The target is a DUF4440 domain-containing protein from Crocinitomicaceae, with this sequence: MNTLHISDTTQLKEIKKAFNDKFSHLKIEFFAEEHESGEASTYKSMYDDELYLKDIRTNHSEGDLSIDGHQKTSTFESNFKEHFGVNVQVWRRAGNLWLQTTITDKWTLSEQEKKGVEYDS

The binder is a 119-residue nanobody (VHH), which starts as: EVQLQESGGGLVQAGGSLRLSCAASGRTFSLYAMGWFRQAPGKEREFVAEILLIEGIAYYADSVKGRFTISRDNAKNTVYLQMNSLKPEDTAVYYCAAELITSPGYGYWGQGTQVTVSS

The two are predicted to dock like this:
């Protein structure tokens, strides 16, 4: 699956689950504050995943969001913000930890996933 | 280009310690991660430890957790692997490797240094 449907009736956890189903060593988190490219989002602005998209945004556009693995991490994050009005950050599994992918946001989602997988073997 | 030079390998008795060093030279400002891998005879190369040079976060294979410590000295462009409580099964050639910010995957490798742990 290369797309997710985005609407006001979508819960954050549904998007997070669908993303992680495709990229088992990546996750996304939703934030109230936008971040600049290469910049980490703060934990204090992180939304509860039980919320709905309508609860955290003023741009109520509906449509499909690409999760194609060939896109850069930064492109994915900016498309989410620009088209759907939502601030997201991609995190990569790093052993027992999760890392925000700020330094490597020019890597593709597939490259991020491959990096995360390397620590499992 | 980045060049990596390992040192510190040798022969040690079980229960002993060794400290490996890997000095990086060349375009070292572009490094994202440095790590250690090892290969015993007849086995595939396996991950040992990694440190992310900017974040400072270290990761370890389960087989070495609690015994091995990776650290960095960014001023010297050098990473270290402190290996304590060594076991005969730690015997291998240990390779240093580097990953660039711009090029995911470990693309740069040292020549390897032999670590032999005798019973």
């Amino acid at each position: 699956m290369n797309t997710l449907h985005i609407s006001d009736t979508t819960q954050l956890k549904e998007i997070k689950k669908a993303f992680n189903d495709k990229f088992s060593h990546l996750k996304i988190e939703f934030f109230a504050e936008e971040h600049e490219s290469g910049e980490a989002s703060t934990y204090k602005s992180m939304y509860d995943d039980e919320l709905y998209l309508k609860d955290i945004r003023t741009n109520h556009s509906e449509g499909d969001l690409s999760i194609d693995g060939h896109q850069k991490t930064s492109t994915f994050e900016s498309n989410f913000k620009e088209h759907f009005g939502v601030n997201v950050q991609v995190w990569r599994r790093a052993g027992n930890l999760w890392l925000q992918t700020t330094i490597t946001d020019k890597w593709t989602l597939s490259e991020q996933e491959k990096k995360g997988v390397e620590y499992d073997s | 280009e980045v060049q990596l030079q390992e040192s510190g390998g040798g022969l040690v008795q079980a229960g002993g310690s060794l400290r490996l060093s890997c000095a990086a030279s060349g375009r070292t400002f572009s490094l994202y991660a440095m790590g250690w891998f090892r290969q015993a005879p007849g086995k595939e190369r396996e991950f040992v430890a990694e440190i992310l040079l900017i974040e400072g976060i270290a990761y370890y294979a389960d087989s070495v957790k609690g015994r091995f410590t990776i650290s960095r000295d960014n001023a010297k462009n050098t990473v270290y692997l402190q290996m304590n409580s060594l076991k005969p099964e730690d015997t291998a050639v240990y390779y240093c490797a580097a990953e660039l910010i711009t090029s995911p995957g470990y693309g740069y490798w040292g020549q390897g240094t032999q670590v032999t742990v005798s019973s």

The site on the target spans strands (including Arg92, Ala94, Leu97 and Leu99), loops (including Ile103, Thr104, Trp107 and Asp120) and helical residues (Glu111, Lys115, Glu118 and Tyr119). Numbering runs sequentially along each chain, without an antibody scheme. Every structure and change in binding here is computed, not measured.

## Candidate 1

Q: The edits are L52Q, E99I and I101A. Binder Leu52 grazes target Leu99 and Tyr119, Glu99 lies against target Trp107 and salt-bridges Lys115, and Ile101 makes a backbone hydrogen bond to Trp107. Can this variant out-bind the starting design?

A: No, it is predicted to fall far short, with no reliable bound structure. Losing the salt bridge while making position 52 polar may contribute, but the edits cannot be judged separately.

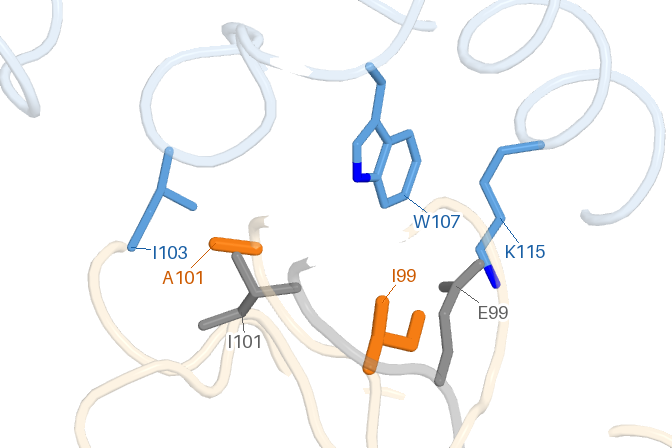
I101A and E99I near target Ile103, Trp107 and Lys115, with old side chains gray, new ones orange and target residues blue. Each close-up shows one of several predicted models, with close polar atoms joined by dashes; only those that persist from model to model count as bonds in the text.

## Candidate 2

Q: Binder Tyr32 hydrogen-bonds to target Arg92, Glu50 bonds with target Lys115 and Tyr119, and Tyr59 rests on that same tyrosine. What's the likely effect of Y32F, E50Q and Y59E?

A: Likely a large loss in predicted binding, and no dependable complex emerges. Phenylalanine lacks the hydroxyl, glutamine the charge and glutamate the ring, so several interactions probably weaken together.

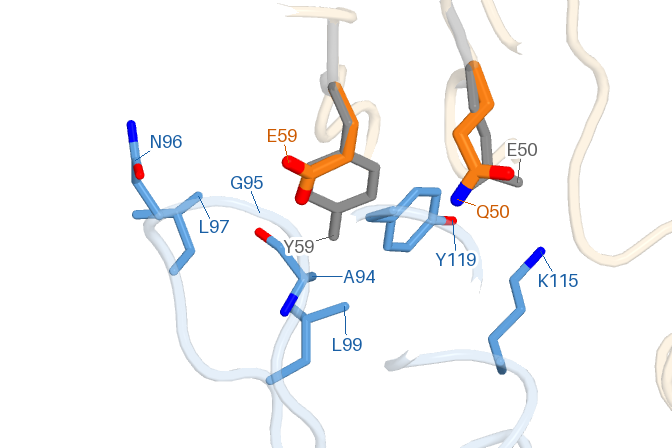
Y59E and E50Q, overlaid on the earlier pose, near target Ala94, Lys115 and Tyr119.

## Candidate 3

Q: Binder Phe29 has no consistent target contact, while Glu55 touches target Ile103 and Ile57 touches target Leu99. How do F29S, E55D and I57F change affinity?

A: They are predicted to lower it sharply, leaving the binder's placement uncertain. The contacts do not explain this, though Phe29 might support the CDR1 loop from within.

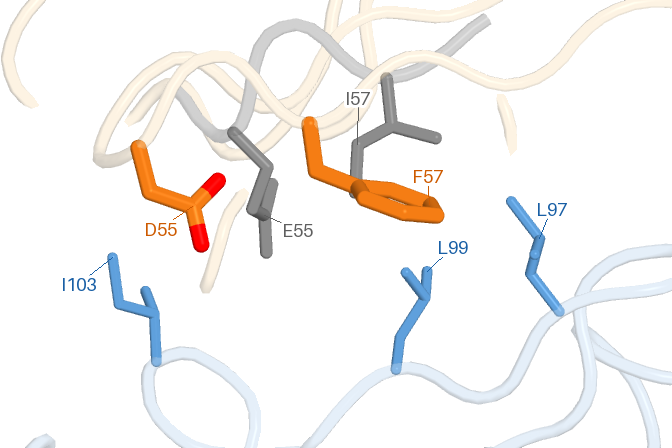
I57F and E55D beside target Leu97, Leu99 and Ile103.

## Candidate 4

Q: Binder Tyr32 bonds to target Arg92, Glu50 pairs with target Lys115, and Pro104 sits against target Trp107 and Glu111. Can the Y32S, E50F, P104Y variant out-bind the running best?

A: No, its computed binding falls far short, and it has no clear docking position. Serine probably cannot reach as far as tyrosine, and phenylalanine cannot replace a charge pair.

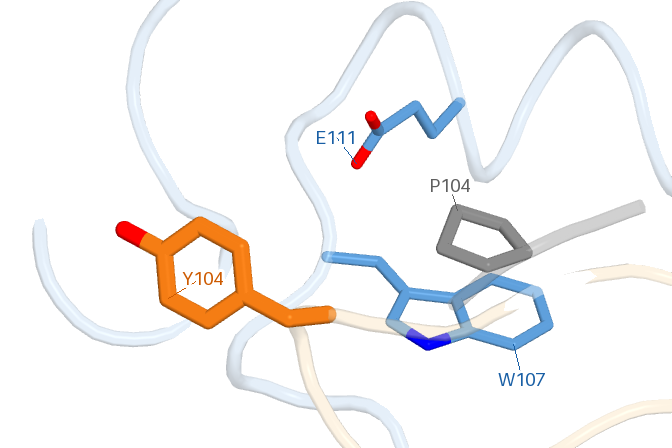
P104Y, overlaid on the earlier pose, beside target Trp107 and Glu111.

## Candidate 5

Q: Binder Ala33 skims target Lys115, Glu55 meets target Ile103, and Glu99 contacts target Trp107 and Lys115. What's the likely effect of A33W, E55I and E99W?

A: A large loss in binding is expected. No trustworthy structure results, but two bulky tryptophans could overcrowd the space around target Lys115.

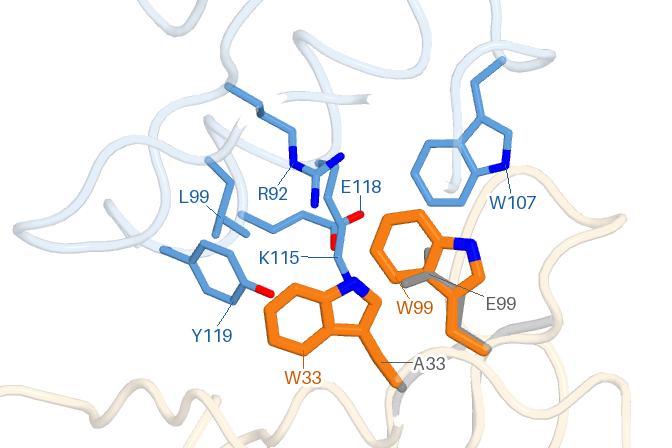
E99W and A33W, overlaid on the earlier pose, near target Trp107, Lys115 and Tyr119.

## Candidate 6

Q: Binder Ile54 leans on target Ile103, and Thr102 makes no lasting contact. How do I54H and T102S change affinity?

A: Predicted affinity is about unchanged, so neither edit is kept. His54 still meets target Ile103, and Ser102 brushes target Trp107. Binder Ile101 gains contact with Ile103 as Glu55 loses it, and binder Glu99 stops packing against target Lys115. These small exchanges may cancel out.

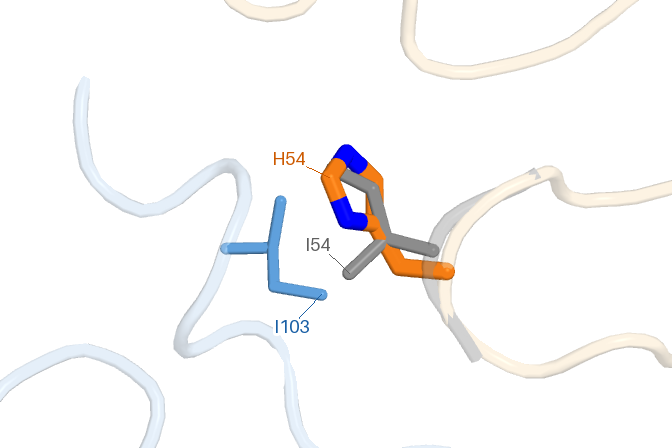
I54H beside target Ile103.

## Candidate 7

Q: Binder Ala33 only just reaches target Lys115, while Pro104 nestles against target Trp107 and Glu111. Can the A33Y, P104Y variant out-bind the running best?

A: No, it is modelled as far weaker, without a settled arrangement on the target. Tyrosine may be too large for either spot, and removing proline may loosen the CDR3 loop.

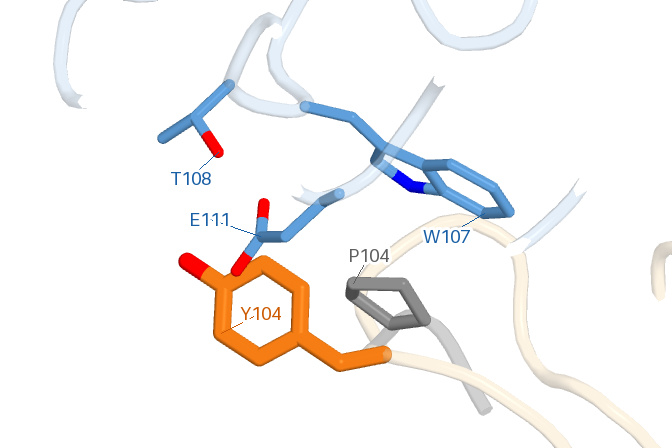
P104Y, overlaid on the earlier pose, near target Trp107, Thr108 and Glu111.

## Candidate 8

Q: Binder Glu50 bonds with target Lys115 and Tyr119, Leu52 grazes target Leu99 and Tyr119, and Ile54 touches target Ile103. What's the likely effect of E50Q, L52M and I54L?

A: Likely a steep loss in computed binding, with no credible complex. The edits roughly preserve size, so the missing charge at position 50 is a plausible cause, although it is not isolated.

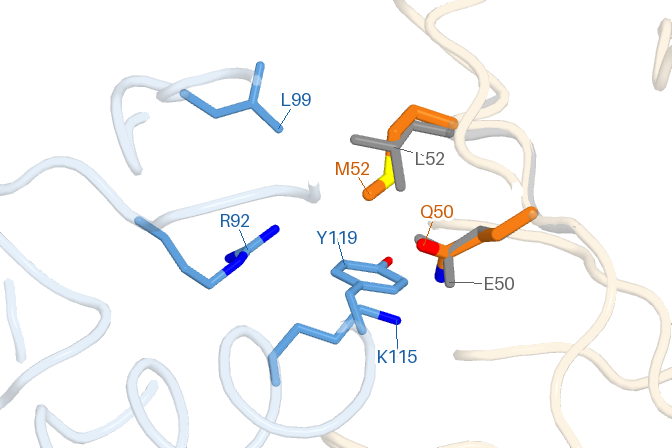
E50Q and L52M, overlaid on the earlier pose, near target Leu99, Lys115 and Tyr119.

## Candidate 9

Q: Binder Ile54 and Glu55 both contact target Ile103, and Leu100 skims target Trp107. How do I54F, E55Y and L100F change affinity?

A: They leave modelled affinity about the same, and the starting design stays. Phe54 and Tyr55 both meet Ile103, and Tyr55 also reaches target Leu99 and hydrogen-bonds to the target's Gln100 backbone. Binder Phe100 has no steady partner, while Tyr59 gains a bond to the backbone of target Ala94. Losses may offset the gains: binder Glu50 gives up its salt bridge, Ile57 leaves target Leu99, and Glu99 leaves target Trp107.

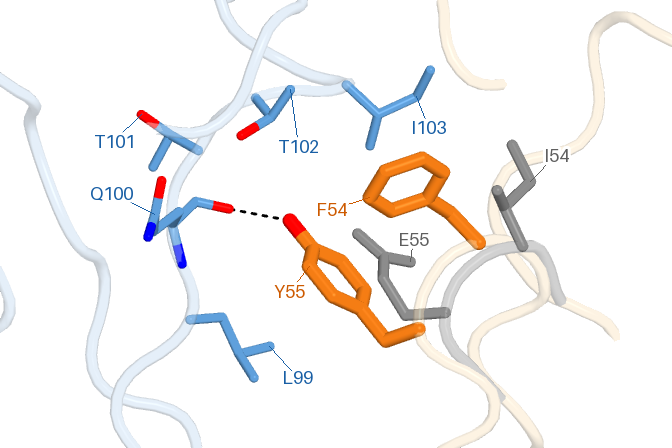
E55Y and I54F near target Leu99, Gln100 and Ile103.

## Candidate 10

Q: Binder Ile57 touches target Leu99, Glu99 rests on target Trp107 and salt-bridges Lys115, and Thr102 has no regular partner. Can the I57F, E99M, T102S variant out-bind the running best?

A: Yes, by a large predicted margin, and it becomes the running best. Phe57 lies against target Ala94 and Tyr119, Met99 keeps the Trp107 contact without the salt bridge, and Ser102 grazes target Lys106 and Trp107. Binder Tyr59 gains a hydrogen bond to the backbone of target Glu118, and Ile101 replaces Glu55 against target Ile103. Binder Glu50 loses its packing against Tyr119.

A phenyl ring may fill the space by Tyr119 better, and flexible, nonpolar methionine may suit the tryptophan ring. No edit earns sole credit. Since I57F also appears in candidate 3, its companions evidently matter.

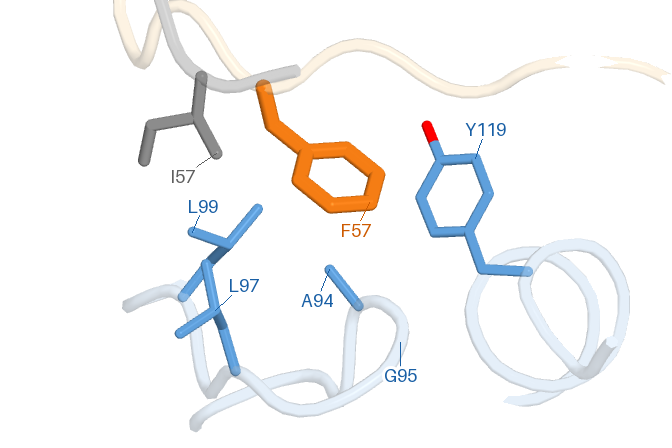
I57F among target Ala94, Leu97, Leu99 and Tyr119.

## Candidate 11

Q: Binder Ile54 contacts target Ile103, and binder Ser103 lightly touches target Trp107. What's the likely effect of I54H and S103K?

A: Likely a gain in predicted binding, and both edits are carried forward. His54 and Lys103 keep their predecessors' contacts, so these do not explain the gain. I54H is part of a tie in candidate 6, which suggests a role for the lysine or for the changed background.

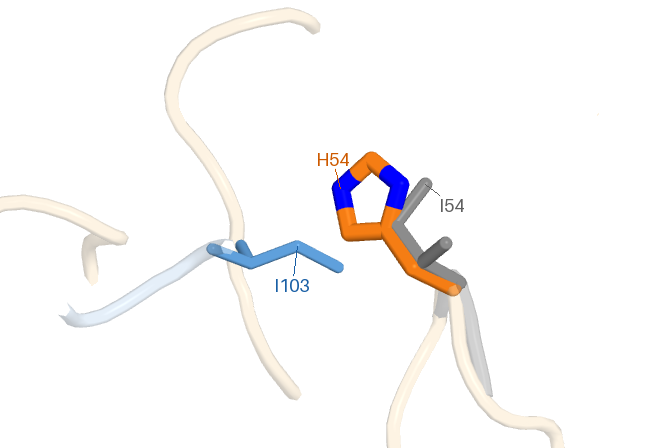
I54H next to target Ile103.

## Candidate 12

Q: Binder Tyr32 bonds to target Arg92 and fits against Ile103, Thr104 and Trp107, while binder Leu52 skims target Arg92, Leu99 and Tyr119. How do Y32W and L52F change affinity?

A: They are expected to lower it greatly, and no convincing bound structure appears. Two enlarged side chains may crowd Arg92, and tryptophan lacks tyrosine's hydroxyl.

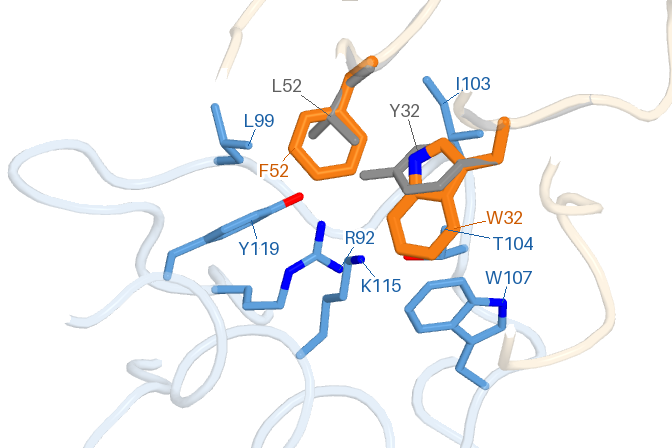
Y32W and L52F, overlaid on the earlier pose, near target Arg92, Leu99 and Trp107.

## Candidate 13

Q: Binder Leu52 grazes target Arg92, Leu99 and Tyr119, Glu55 now rests on target Leu99, and Leu100 brushes target Trp107. Can the L52Y, E55G, L100F variant out-bind the running best?

A: No, it is predicted to fall far short and cannot be placed reliably. L100F is tolerated in candidate 9, so suspicion falls more on bulk at position 52 or a glycine loosening CDR2.

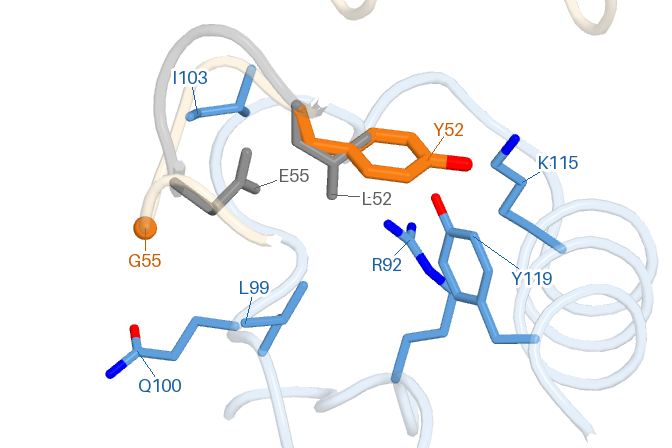
L52Y and E55G, overlaid on the earlier pose, near target Arg92, Leu99 and Tyr119.

## Candidate 14

Q: Binder Phe57 now covers target Ala94, Leu97 and Tyr119, while Ile101 touches target Ile103 and makes a backbone hydrogen bond to Trp107. What's the likely effect of F57A and I101F?

A: Likely a large loss in modelled binding, with the complex unresolved. Alanine would give up most of the ring's nonpolar contact, and a bulkier residue at 101 might displace the backbone bond.

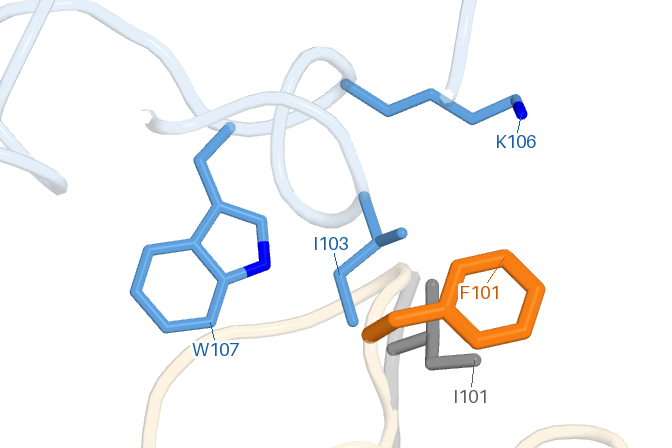
I101F near target Ile103, Lys106 and Trp107.

## Candidate 15

Q: Binder Tyr32 and Pro104 both touch target Trp107, with the tyrosine also bonding to target Arg92 and the proline meeting Glu111. How do Y32L and P104F change affinity?

A: Computed affinity drops steeply, and the new contacts are uncertain. Leucine cannot make a side-chain hydrogen bond and phenylalanine lacks proline's compact rigidity, so either could spoil the fit.

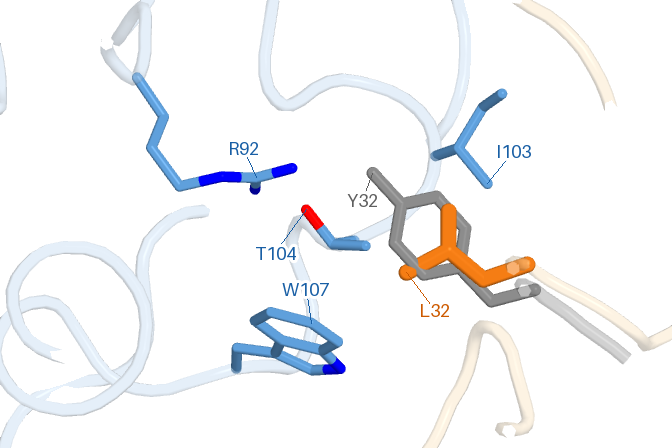
Y32L among target Arg92, Ile103, Thr104 and Trp107.

## Candidate 16

Q: Binder Leu52 skims target Tyr119, Phe57 and Tyr59 press against it, and Tyr59 now hydrogen-bonds to the backbone of target Asp120. Can the L52V, F57L, Y59W variant out-bind the running best?

A: No, it is expected to bind far more weakly, with no well-defined placement. Shrinking two side chains and enlarging a third probably disrupts the cluster around Tyr119, besides removing the hydroxyl at 59.

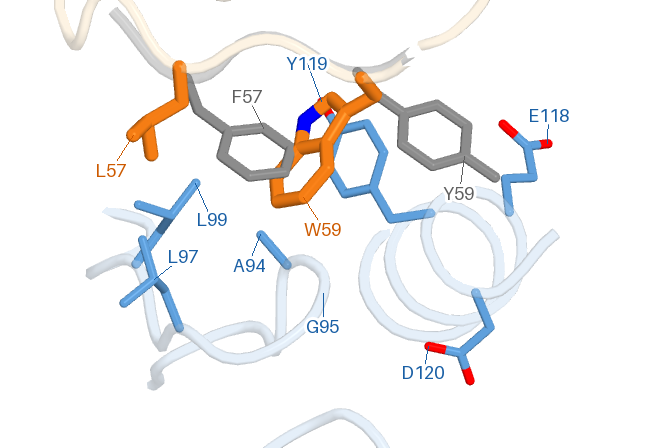
Y59W and F57L near target Ala94, Leu97, Tyr119 and Asp120.

## Candidate 17

Q: Binder Glu50 bonds with target Lys115 and Tyr119, Glu55 touches target Leu99, and Tyr59 engages target Tyr119 and Asp120. What's the likely effect of E50N, E55A and Y59H?

A: A large loss in binding is predicted, without a dependable structure. Asparagine is neutral and shorter than glutamate, and histidine is shorter than tyrosine, so both may miss their polar partners.

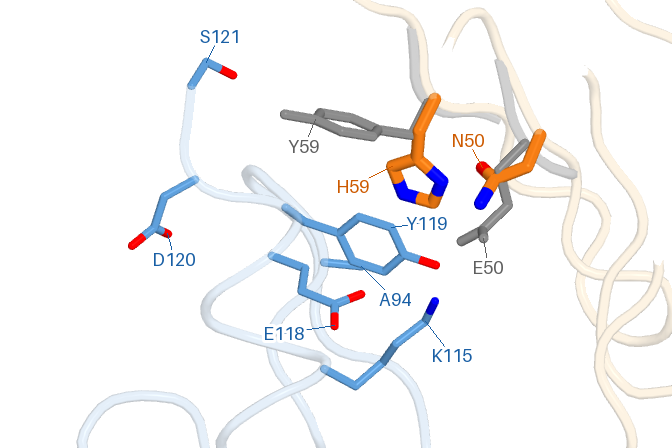
Y59H and E50N, overlaid on the earlier pose, near target Lys115, Tyr119 and Asp120.

## Candidate 18

Q: Binder Phe57 lies against target Ala94, Leu97 and Tyr119, and binder Lys103 grazes target Trp107. How do F57P and K103R change affinity?

A: They greatly lower predicted affinity, leaving no clear binding mode. Proline removes the aromatic ring and constrains the backbone, making it a likelier cause than the charge-preserving arginine.

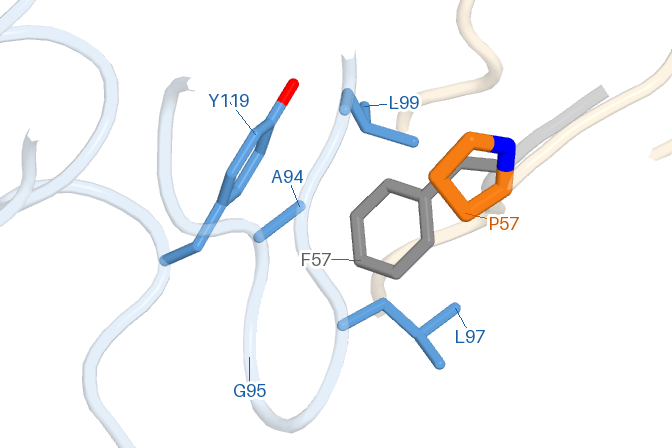
F57P, overlaid on the earlier pose, near target Ala94, Leu97 and Tyr119.

## Candidate 19

Q: H54I, M99E and S102T restore starting residues. Binder His54 touches target Ile103, Met99 rests on target Trp107, and Ser102 brushes it. Can this variant out-bind the running best?

A: No, its predicted binding falls short. The restored residues keep those contacts, and Glu99 regains its salt bridge to target Lys115. The bridge may not repay the cost of drawing a charge out of water beside Trp107, although the other two edits could share responsibility.

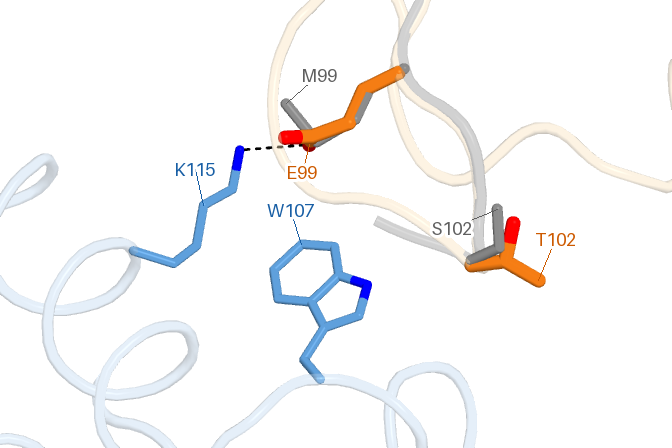
M99E and S102T near target Trp107 and Lys115.

## What the target wants

The best design overall is candidate 11, which carries I54H, I57F, E99M, T102S and S103K: EVQLQESGGGLVQAGGSLRLSCAASGRTFSLYAMGWFRQAPGKEREFVAEILLHEGFAYYADSVKGRFTISRDNAKNTVYLQMNSLKPEDTAVYYCAAMLISKPGYGYWGQGTQVTVSS

It is predicted to bind far better than the start, with moderate confidence in the modelled interface.

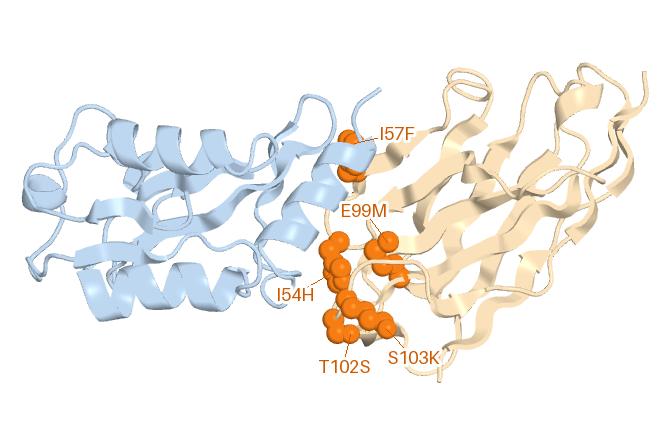
The whole final complex, with the target pale blue, the binder pale orange and side chains that differ from the start as orange spheres.

The predictions favor a binder that fits closely around target Trp107 and Tyr119. At Trp107, that means binder Tyr32, whose hydroxyl can reach target Arg92, along with nonpolar Met99, Ile101 with its backbone hydrogen bond, and compact Pro104. At Tyr119, it means the binder's aromatic Phe57 and Tyr59, plus acidic Glu50, which also pairs with target Lys115.

Binder position 54 appears more tolerant, meeting target Ile103 as isoleucine, histidine or phenylalanine. Binder Ser102 and Lys103 accompany predicted gains despite little contact.

The predictions disfavor replacing binder Tyr32, Glu50, Leu52, Tyr59, Ile101 or Pro104, putting large rings at 33, or removing the aromatic ring at 57. Because every candidate combines edits, these preferences remain inferences about individual positions.